Minibinder design against a bacterial response regulatory domain-containing protein

Target sequence: MLKGRNRILIVDDEPDILLMLRVNLEAEGYETLLASDGATALRRIEEERPDLVLLDIMMPIVDGWGVLDEVGGSDSGPRVIMLSAKAGEDDVLRAWRNGADEYVTKPFDPDRLMVLVEEVLERSADDRKARRESAIAQSAEVSGEGGEP

Starting binder sequence: SKKEEYFFMRKMLLSAIRRLRKKIKSPKGKKEKVILTKIVDVMDYIVENFDLSEEELEFIYKVGLEVIEIVRELVKQ

Co-folded model of the target and the binder:
Amino acid sequence: MLKGRNRILIVDDEPDILLMLRVNLEAEGYETLLASDGATALRRIEEERPDLVLLDIMMPIVDGWGVLDEVGGSDSGPRVIMLSAKAGEDDVLRAWRNGADEYVTKPFDPDRLMVLVEEVLERSADDRKARRESAIAQSAEVSGEGGEP
Amino acid sequence: SKKEEYFFMRKMLLSAIRRLRKKIKSPKGKKEKVILTKIVDVMDYIVENFDLSEEELEFIYKVGLEVIEIVRELVKQ
């Protein structure tokens, strides 16, 4: 029986980011797992079944896109918040289309990120779908790609 | 920039400390609350009173984070 505590996998190749996110999240009561690359992240997702993944894009070997492509958009998989220094419209659209639940740019406010993590974990399946569809439509309008209704 | 990165990392550290202090509930944790407060005060004093290089700033926050993590783990036991 689960104890009701959510498990969050933090994926980033920068050790300082991993540690600081871990301290903030564990102080909020979450259990944390760490991965410094995409291959380790995929293994931990399969073995540990975290509820949510904080996923940096720019990593060596298997980048954050590779991880998102494998686990994003599944109702049975973890929820995914992308963390990125990139704010390009194409990258944001790609994240949403591949099943991200949110896209957050660095630098971010840690207090706001903690609120967002709680919100994403609490979203119903309908709310996740609505959020993603709205974000895709908004991003596609900016990029000039017409979406199907 | 490196200065923006420094302020970002400092903000995360201070946020984590604030959260940890709220989580310390028992009399057993009283020393830990004092230690965490003093660590922040020392770090802030050093950063505010010395012209530190980017590497020195990073070192201070890494050491601070390691000490805080150790105290946090002890409090969890």

All structures and mutation effects described here come from computation, and none has been measured by experiment.

The first variant, E5R in the binder's first helix, is predicted to boost binding greatly. Glu5 has no stable contact with the target, whereas Arg5 forms a salt bridge with target Glu14, and binder Phe8 gains a contact with target Ile17. A positive side chain probably suits this acidic stretch better than a negative one. E5R enters the baseline.

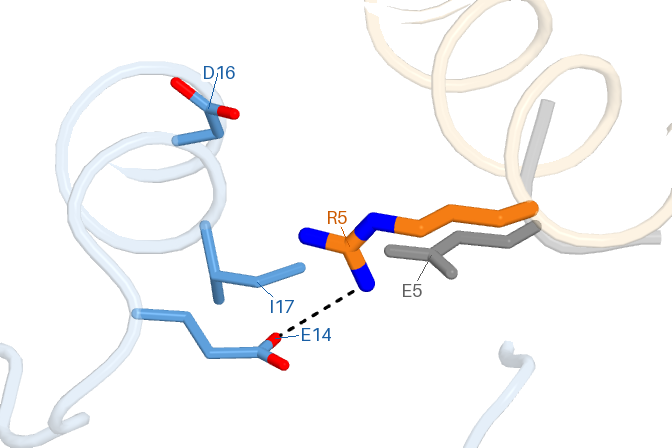
E5R near target Glu14, Asp16 and Ile17, with the old side chain in gray, the new one in orange and target residues in blue. Each close-up shows one of several predicted models, with close polar atoms joined by dashes; a bond that most other predictions lack is treated as absent in the text.

With R18M/R19D/Y61N/E69M, spread over the first and third helices, computed binding goes down sharply, and the complex cannot be modelled reliably. In the baseline, both arginines pair with target Asp111, Arg19 also pairs with target Glu28, and Tyr61 hydrogen bonds to target Asp16. Glu69 only grazes target Val23. Removing the arginines and putting an aspartate among acids is a plausible cause, though no mutation is isolated. The baseline is unchanged.

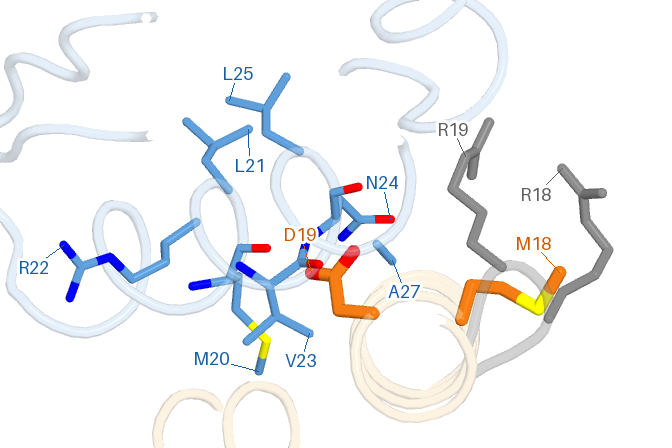
R19D and R18M laid onto the earlier pose, with target residues including Val23, Asn24 and Ala27.

R5E/F8L/M9V/S15H, all in the first helix, scores far below the baseline and has no dependable binding position. It undoes the salt bridge to target Glu14 and shrinks Phe8 and Met9, which between them cover target Asp16, Ile17, Met20, Pro107 and Phe108. It also puts a bulky ring where Ser15 hydrogen bonds to target Asn24 and Asp111. Any of these could contribute, and none is kept.

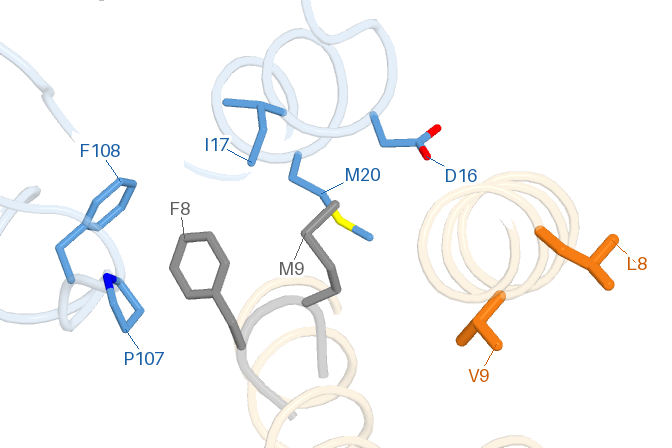
M9V and F8L laid onto the earlier pose, near target Ile17, Met20, Pro107 and Phe108.

F8Y is predicted to weaken binding. Tyr8 still touches target Ile17 and Pro107 but loses Phe108, and binder Met12 loses target Pro110. The added hydroxyl may fit poorly in this nonpolar patch, so Phe8 stays.

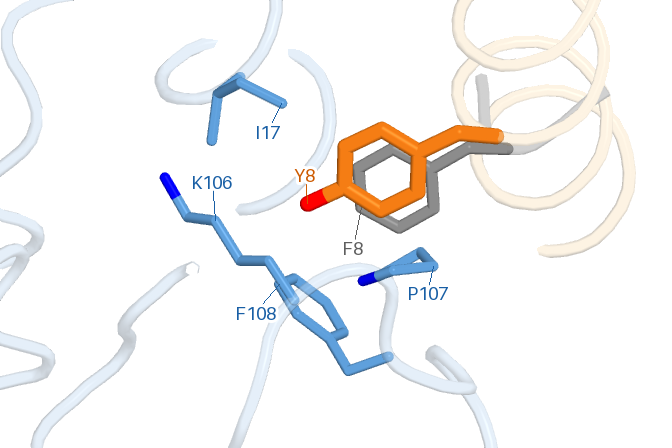
F8Y beside target Ile17, Pro107 and Phe108.

Predicted affinity falls steeply with Y61F in the third helix, and the binder's placement becomes uncertain. Tyr61 rests against target Asp16 and hydrogen bonds to it. Phenylalanine keeps the ring but lacks the hydroxyl, suggesting that this group helps position the helix. Tyr61 is retained.

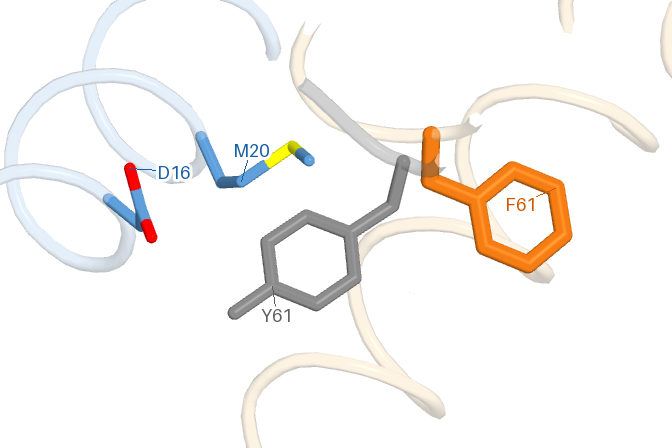
Y61F laid onto the earlier pose, near target Asp16 and Met20.

I68L, further along the third helix, scores above the baseline. Ile68 touches target Val23, while Leu68 reaches Met20 as well, so its shape may suit this hydrophobic surface better. Binder Glu58 is also no longer close to the like charge of target Asp16. The gain comes even though binder Lys62 loses its contact with target Asp16 and binder Leu65 loses target Leu19. Leu68 is carried forward.

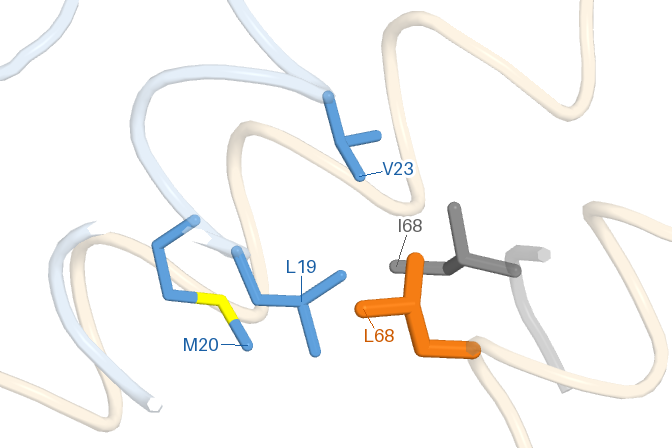
I68L with target Leu19, Met20 and Val23.

R19K, in the first helix, is predicted to diminish binding. Lys19 keeps the hydrogen bond to target Asn24 and the salt bridge to Asp111, but loses the bridge to Glu28 and the contact with Met114. Nearby, binder Ala16 loses a backbone hydrogen bond to target Asn24, and binder Leu20 loses target Val23. Arginine's broad charged tip appears better at engaging several partners at once, and it remains in the baseline.

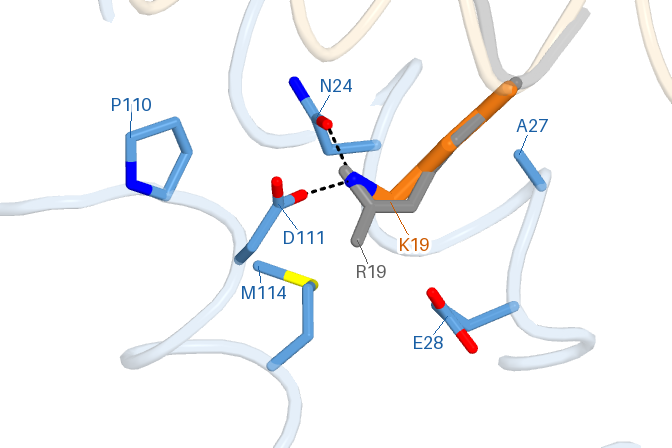
R19K among target Asn24, Glu28, Asp111 and Met114.

For the pair F8Y/R19K, computed binding goes down a long way, with no reliable model of the complex. Each mutation has already scored below its baseline alone. Together they probably loosen both the nonpolar contact with target Pro107 and Phe108 and the polar network around target Glu28 and Asp111. The pair is dropped.

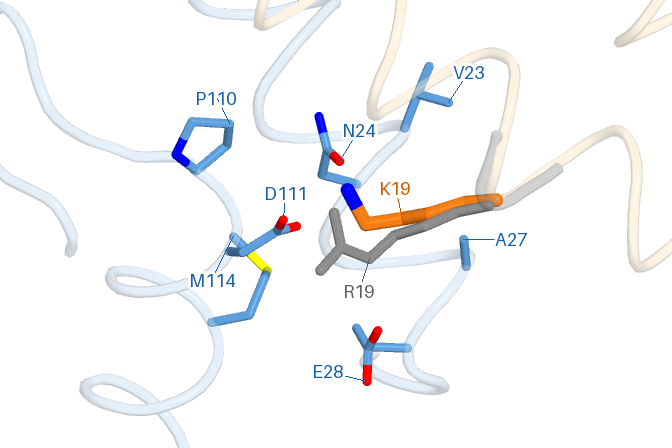
R19K from this variant laid onto the earlier pose, near target Asn24, Glu28 and Asp111.

Predicted affinity rises with K23R/K62H. In the first helix, Arg23 gives up the lysine's hydrogen bond to the backbone of target Ala27, but still touches that residue and extends to loop residue Gly29. In the third, His62 meets target Leu19, where Lys62 had no lasting contact.

The surrounding interface shifts too. Binder Phe8, Ala16 and Tyr61 gain target Met20, Asn24 and Leu19, respectively, while binder Met9 loses target Asp16 and Ile17 and binder Lys11 loses target Pro110. This variant cannot separate the two mutations, and both join the baseline.

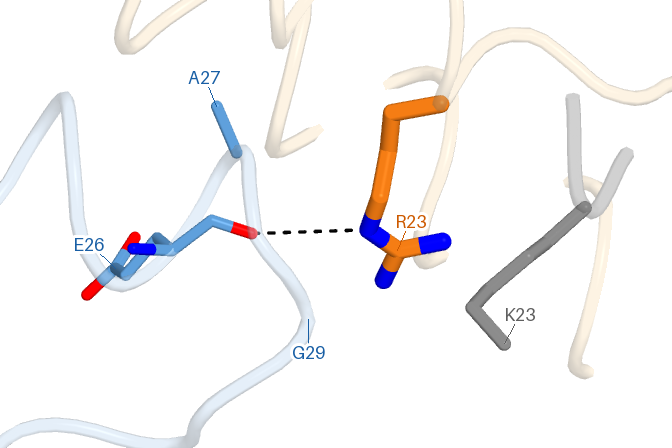
K23R near target Glu26, Ala27 and Gly29, with the old binder laid onto the new pose.

S15D/A16M/L20N/R72Q is predicted to weaken binding severely and leaves the binding mode unresolved. In the first helix, Asp15 brings a negative charge to where serine hydrogen bonds with target Asp111, and Met16 may crowd the spot where alanine fits against target Val23 and Asn24. Leu20 had only a marginal contact with target Ala27. In the third helix, Gln72 cannot reproduce arginine's salt bridge to target Glu26. The individual effects are unknown, and the baseline stands.

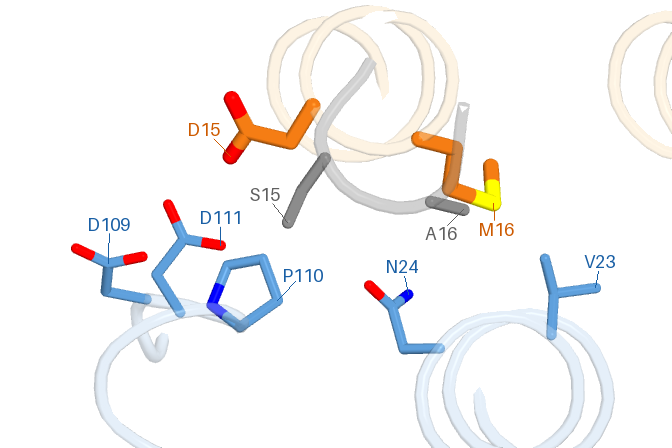
A16M and S15D near target Val23, Asn24, Pro110 and Asp111.

F8P/M12D/E58Q/L68Q also scores far below the baseline, without a trustworthy predicted complex. Phe8 and Met12 together cover target Met20, Pro107, Phe108 and Pro110. Proline is likely to distort the first helix, and aspartate would put a charge into this hydrophobic patch. In the third helix, glutamines replace Glu58, which only brushes the target, and Leu68, which now lies against target Glu26 and Ala27. The blame cannot be divided, and the variant is discarded.

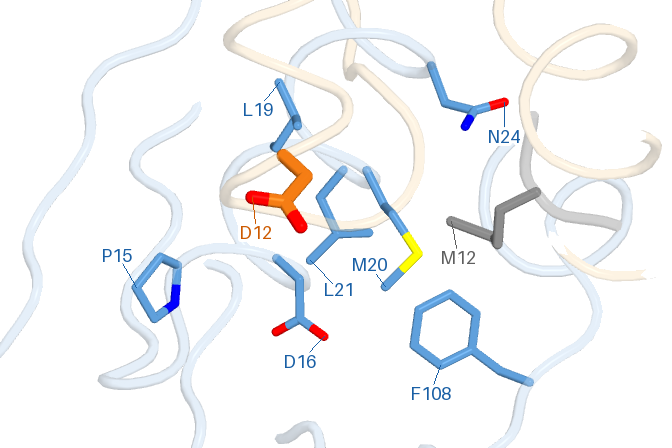
M12D laid onto the earlier pose, near target Met20, Leu21, Asn24 and Phe108.

Combining R19K/Y61F makes predicted affinity fall markedly. Lys19 holds both salt bridges this time but loses target Asn24 and Met114, so charge alone seems insufficient. Tyr61, which in this baseline lies across target Leu19, Met20 and Val23, gives way to a phenylalanine touching only Asp16. Binder Phe8 and Met9 lose target Met20, and binder Arg5 loses a salt bridge to target Asp16. New contacts from binder Met9 and Lys11 apparently do not compensate, and neither mutation is adopted.

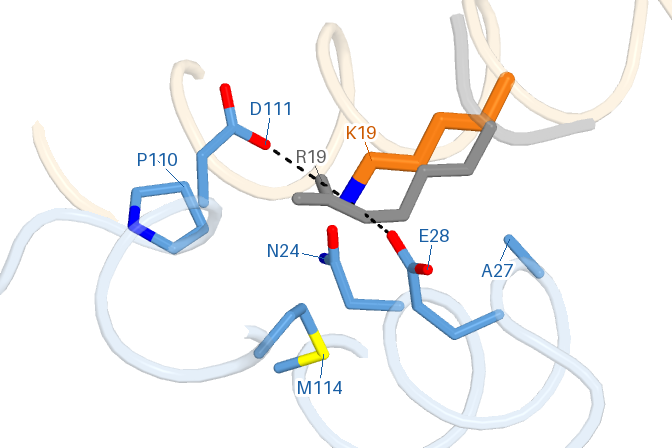
R19K with target Asn24, Glu28, Asp111 and Met114.

Y61L alone is predicted to diminish binding greatly. Leu61 touches the same target residues as tyrosine, Leu19, Met20 and Val23, so its own contacts do not explain the result. The first helix gains some contacts and loses others, including those from binder Phe8, Ala16 and Arg19 to target Met20, Asn24 and Ala27. With phenylalanine also faring badly, the whole tyrosine side chain may be needed to seat the binder. It stays in place.

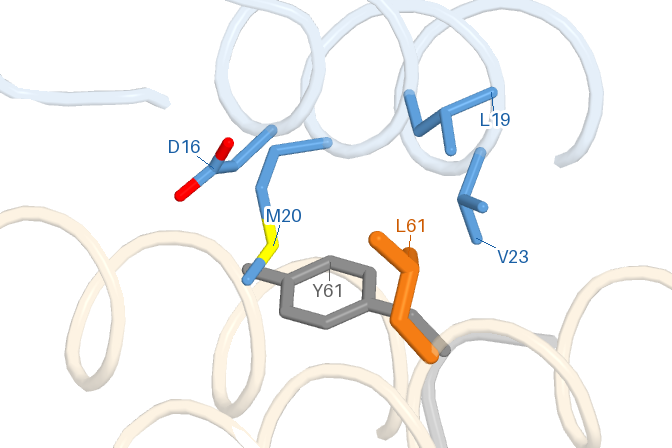
Y61L against target Leu19, Met20 and Val23.

R23K, which restores the lysine while leaving His62, scores far below the baseline. Lys23 touches target Ala27 but not Gly29, and the contacts that binder Phe8, Ala16 and Tyr61 gained with K23R/K62H disappear, while those of Met9 and Lys11 return. This suggests that Arg23 supports the shifted arrangement and that His62 cannot sustain it alone. The baseline keeps Arg23.

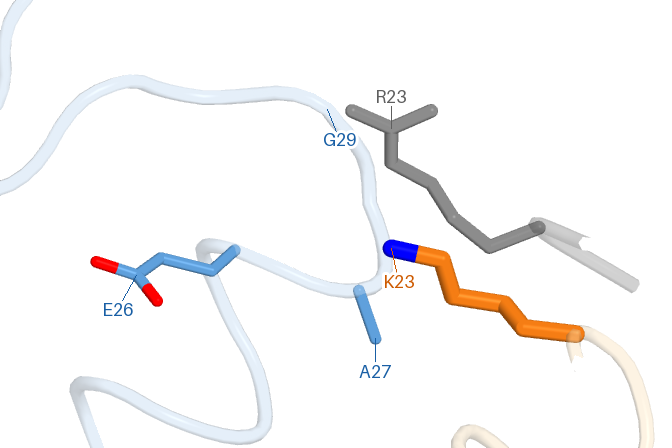
R23K beside target Glu26, Ala27 and Gly29.

Computed binding goes down with L65E in the third helix. Leu65 lies against target Leu19, Arg22 and Val23. Glutamate keeps the Leu19 contact and forms a salt bridge with Arg22, but loses Val23. The new ion pair seems not to repay the lost hydrophobic contact, and Leu65 is kept.

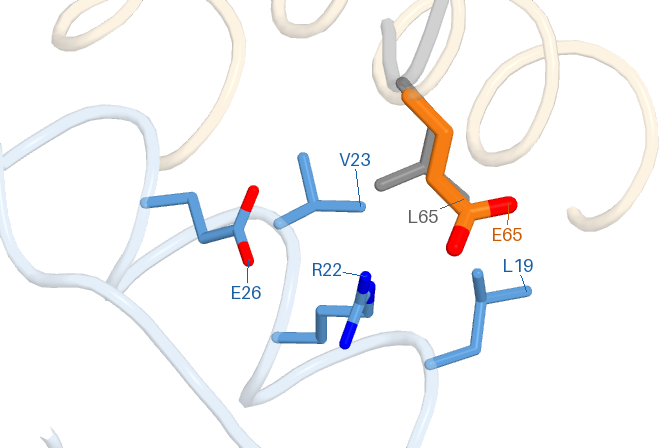
L65E near target Leu19, Arg22 and Val23.

R5K/F7E/E48K/E58K is predicted to strengthen binding. In the third helix, Glu58 only skims target Asp16 and Leu19, whereas Lys58 contacts both and forms a salt bridge with Asp16. Lys5 keeps arginine's bridge to target Asp16 but loses the one to Glu14. Position 7 in the first helix and position 48 in the second make no stable target contact before or after. The charge reversal at 58 is a plausible source of the gain, though it is not tested alone. This variant becomes the baseline.

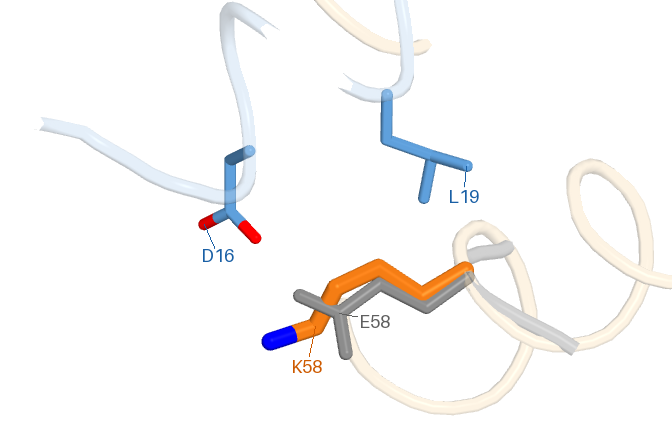
E58K with target Asp16 and Leu19.

M9D/R19Q, both in the first helix, sends predicted affinity steeply down, and no convincing binding position emerges. Asp9 puts a charge where methionine meets the nonpolar target Met20. Neutral Gln19 cannot make arginine's salt bridges to target Glu28 and Asp111. Either could be responsible, and neither is carried forward.

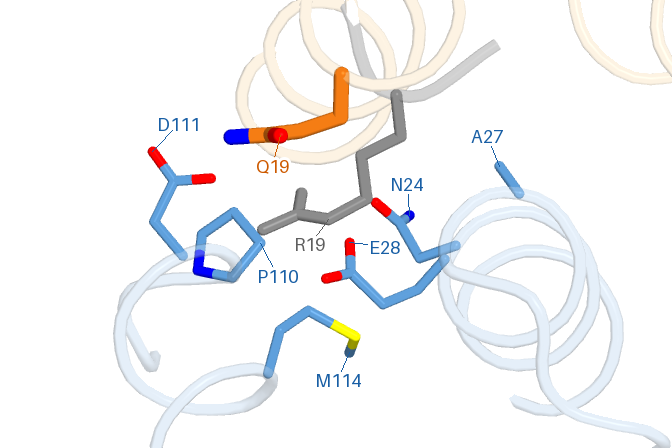
R19Q laid onto the earlier pose, near target Asn24, Glu28, Asp111 and Met114.

The best design overall carries E5K/F7E/K23R/E48K/E58K/K62H/I68L relative to the start. It scores far above the starting binder, and its interface is modelled with confidence.

Final binder sequence: SKKEKYEFMRKMLLSAIRRLRKRIKSPKGKKEKVILTKIVDVMDYIVKNFDLSEEELKFIYHVGLEVLEIVRELVKQ

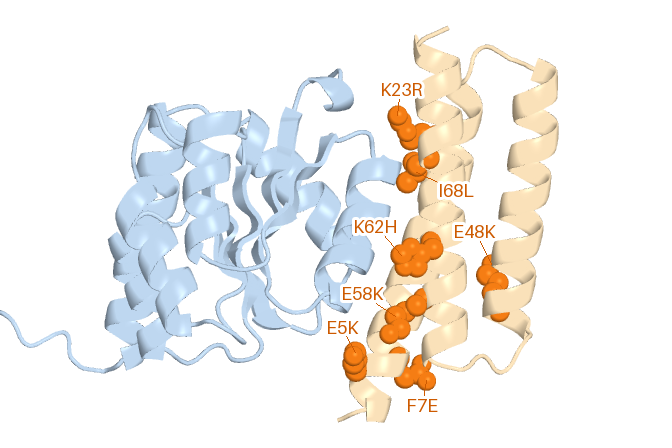
The final complex, with the target in pale blue, the binder in pale orange and side chains that differ from the start as orange spheres.

For this target, the predictions favor a hydrophobic center flanked by positive charges. On the binder's first helix, Phe8, Met9 and Met12 cover target Met20 and the patch formed by Pro107, Phe108 and Pro110. Small residues, Ser15 and Ala16, sit against target Asn24, although they were only changed in combinations. On the third helix, Tyr61 and Leu65 cover the surface around target Leu19, Met20 and Val23, and leucine is preferred to isoleucine at 68.

Around this center, the predictions favor basic binder residues at 5 and 58 facing target Asp16, and arginine specifically at 19, between target Glu28 and Asp111, and at 23, beside target Ala27. Binder Arg18 and Arg72 add salt bridges to target Asp111 and Glu26. The models argue against acids facing the target's acidic patches and charges in the hydrophobic center, even where a salt bridge can form. They also disfavor several seemingly conservative swaps in the binder: tyrosine at 8, lysine at 19 or 23, and phenylalanine or leucine at 61.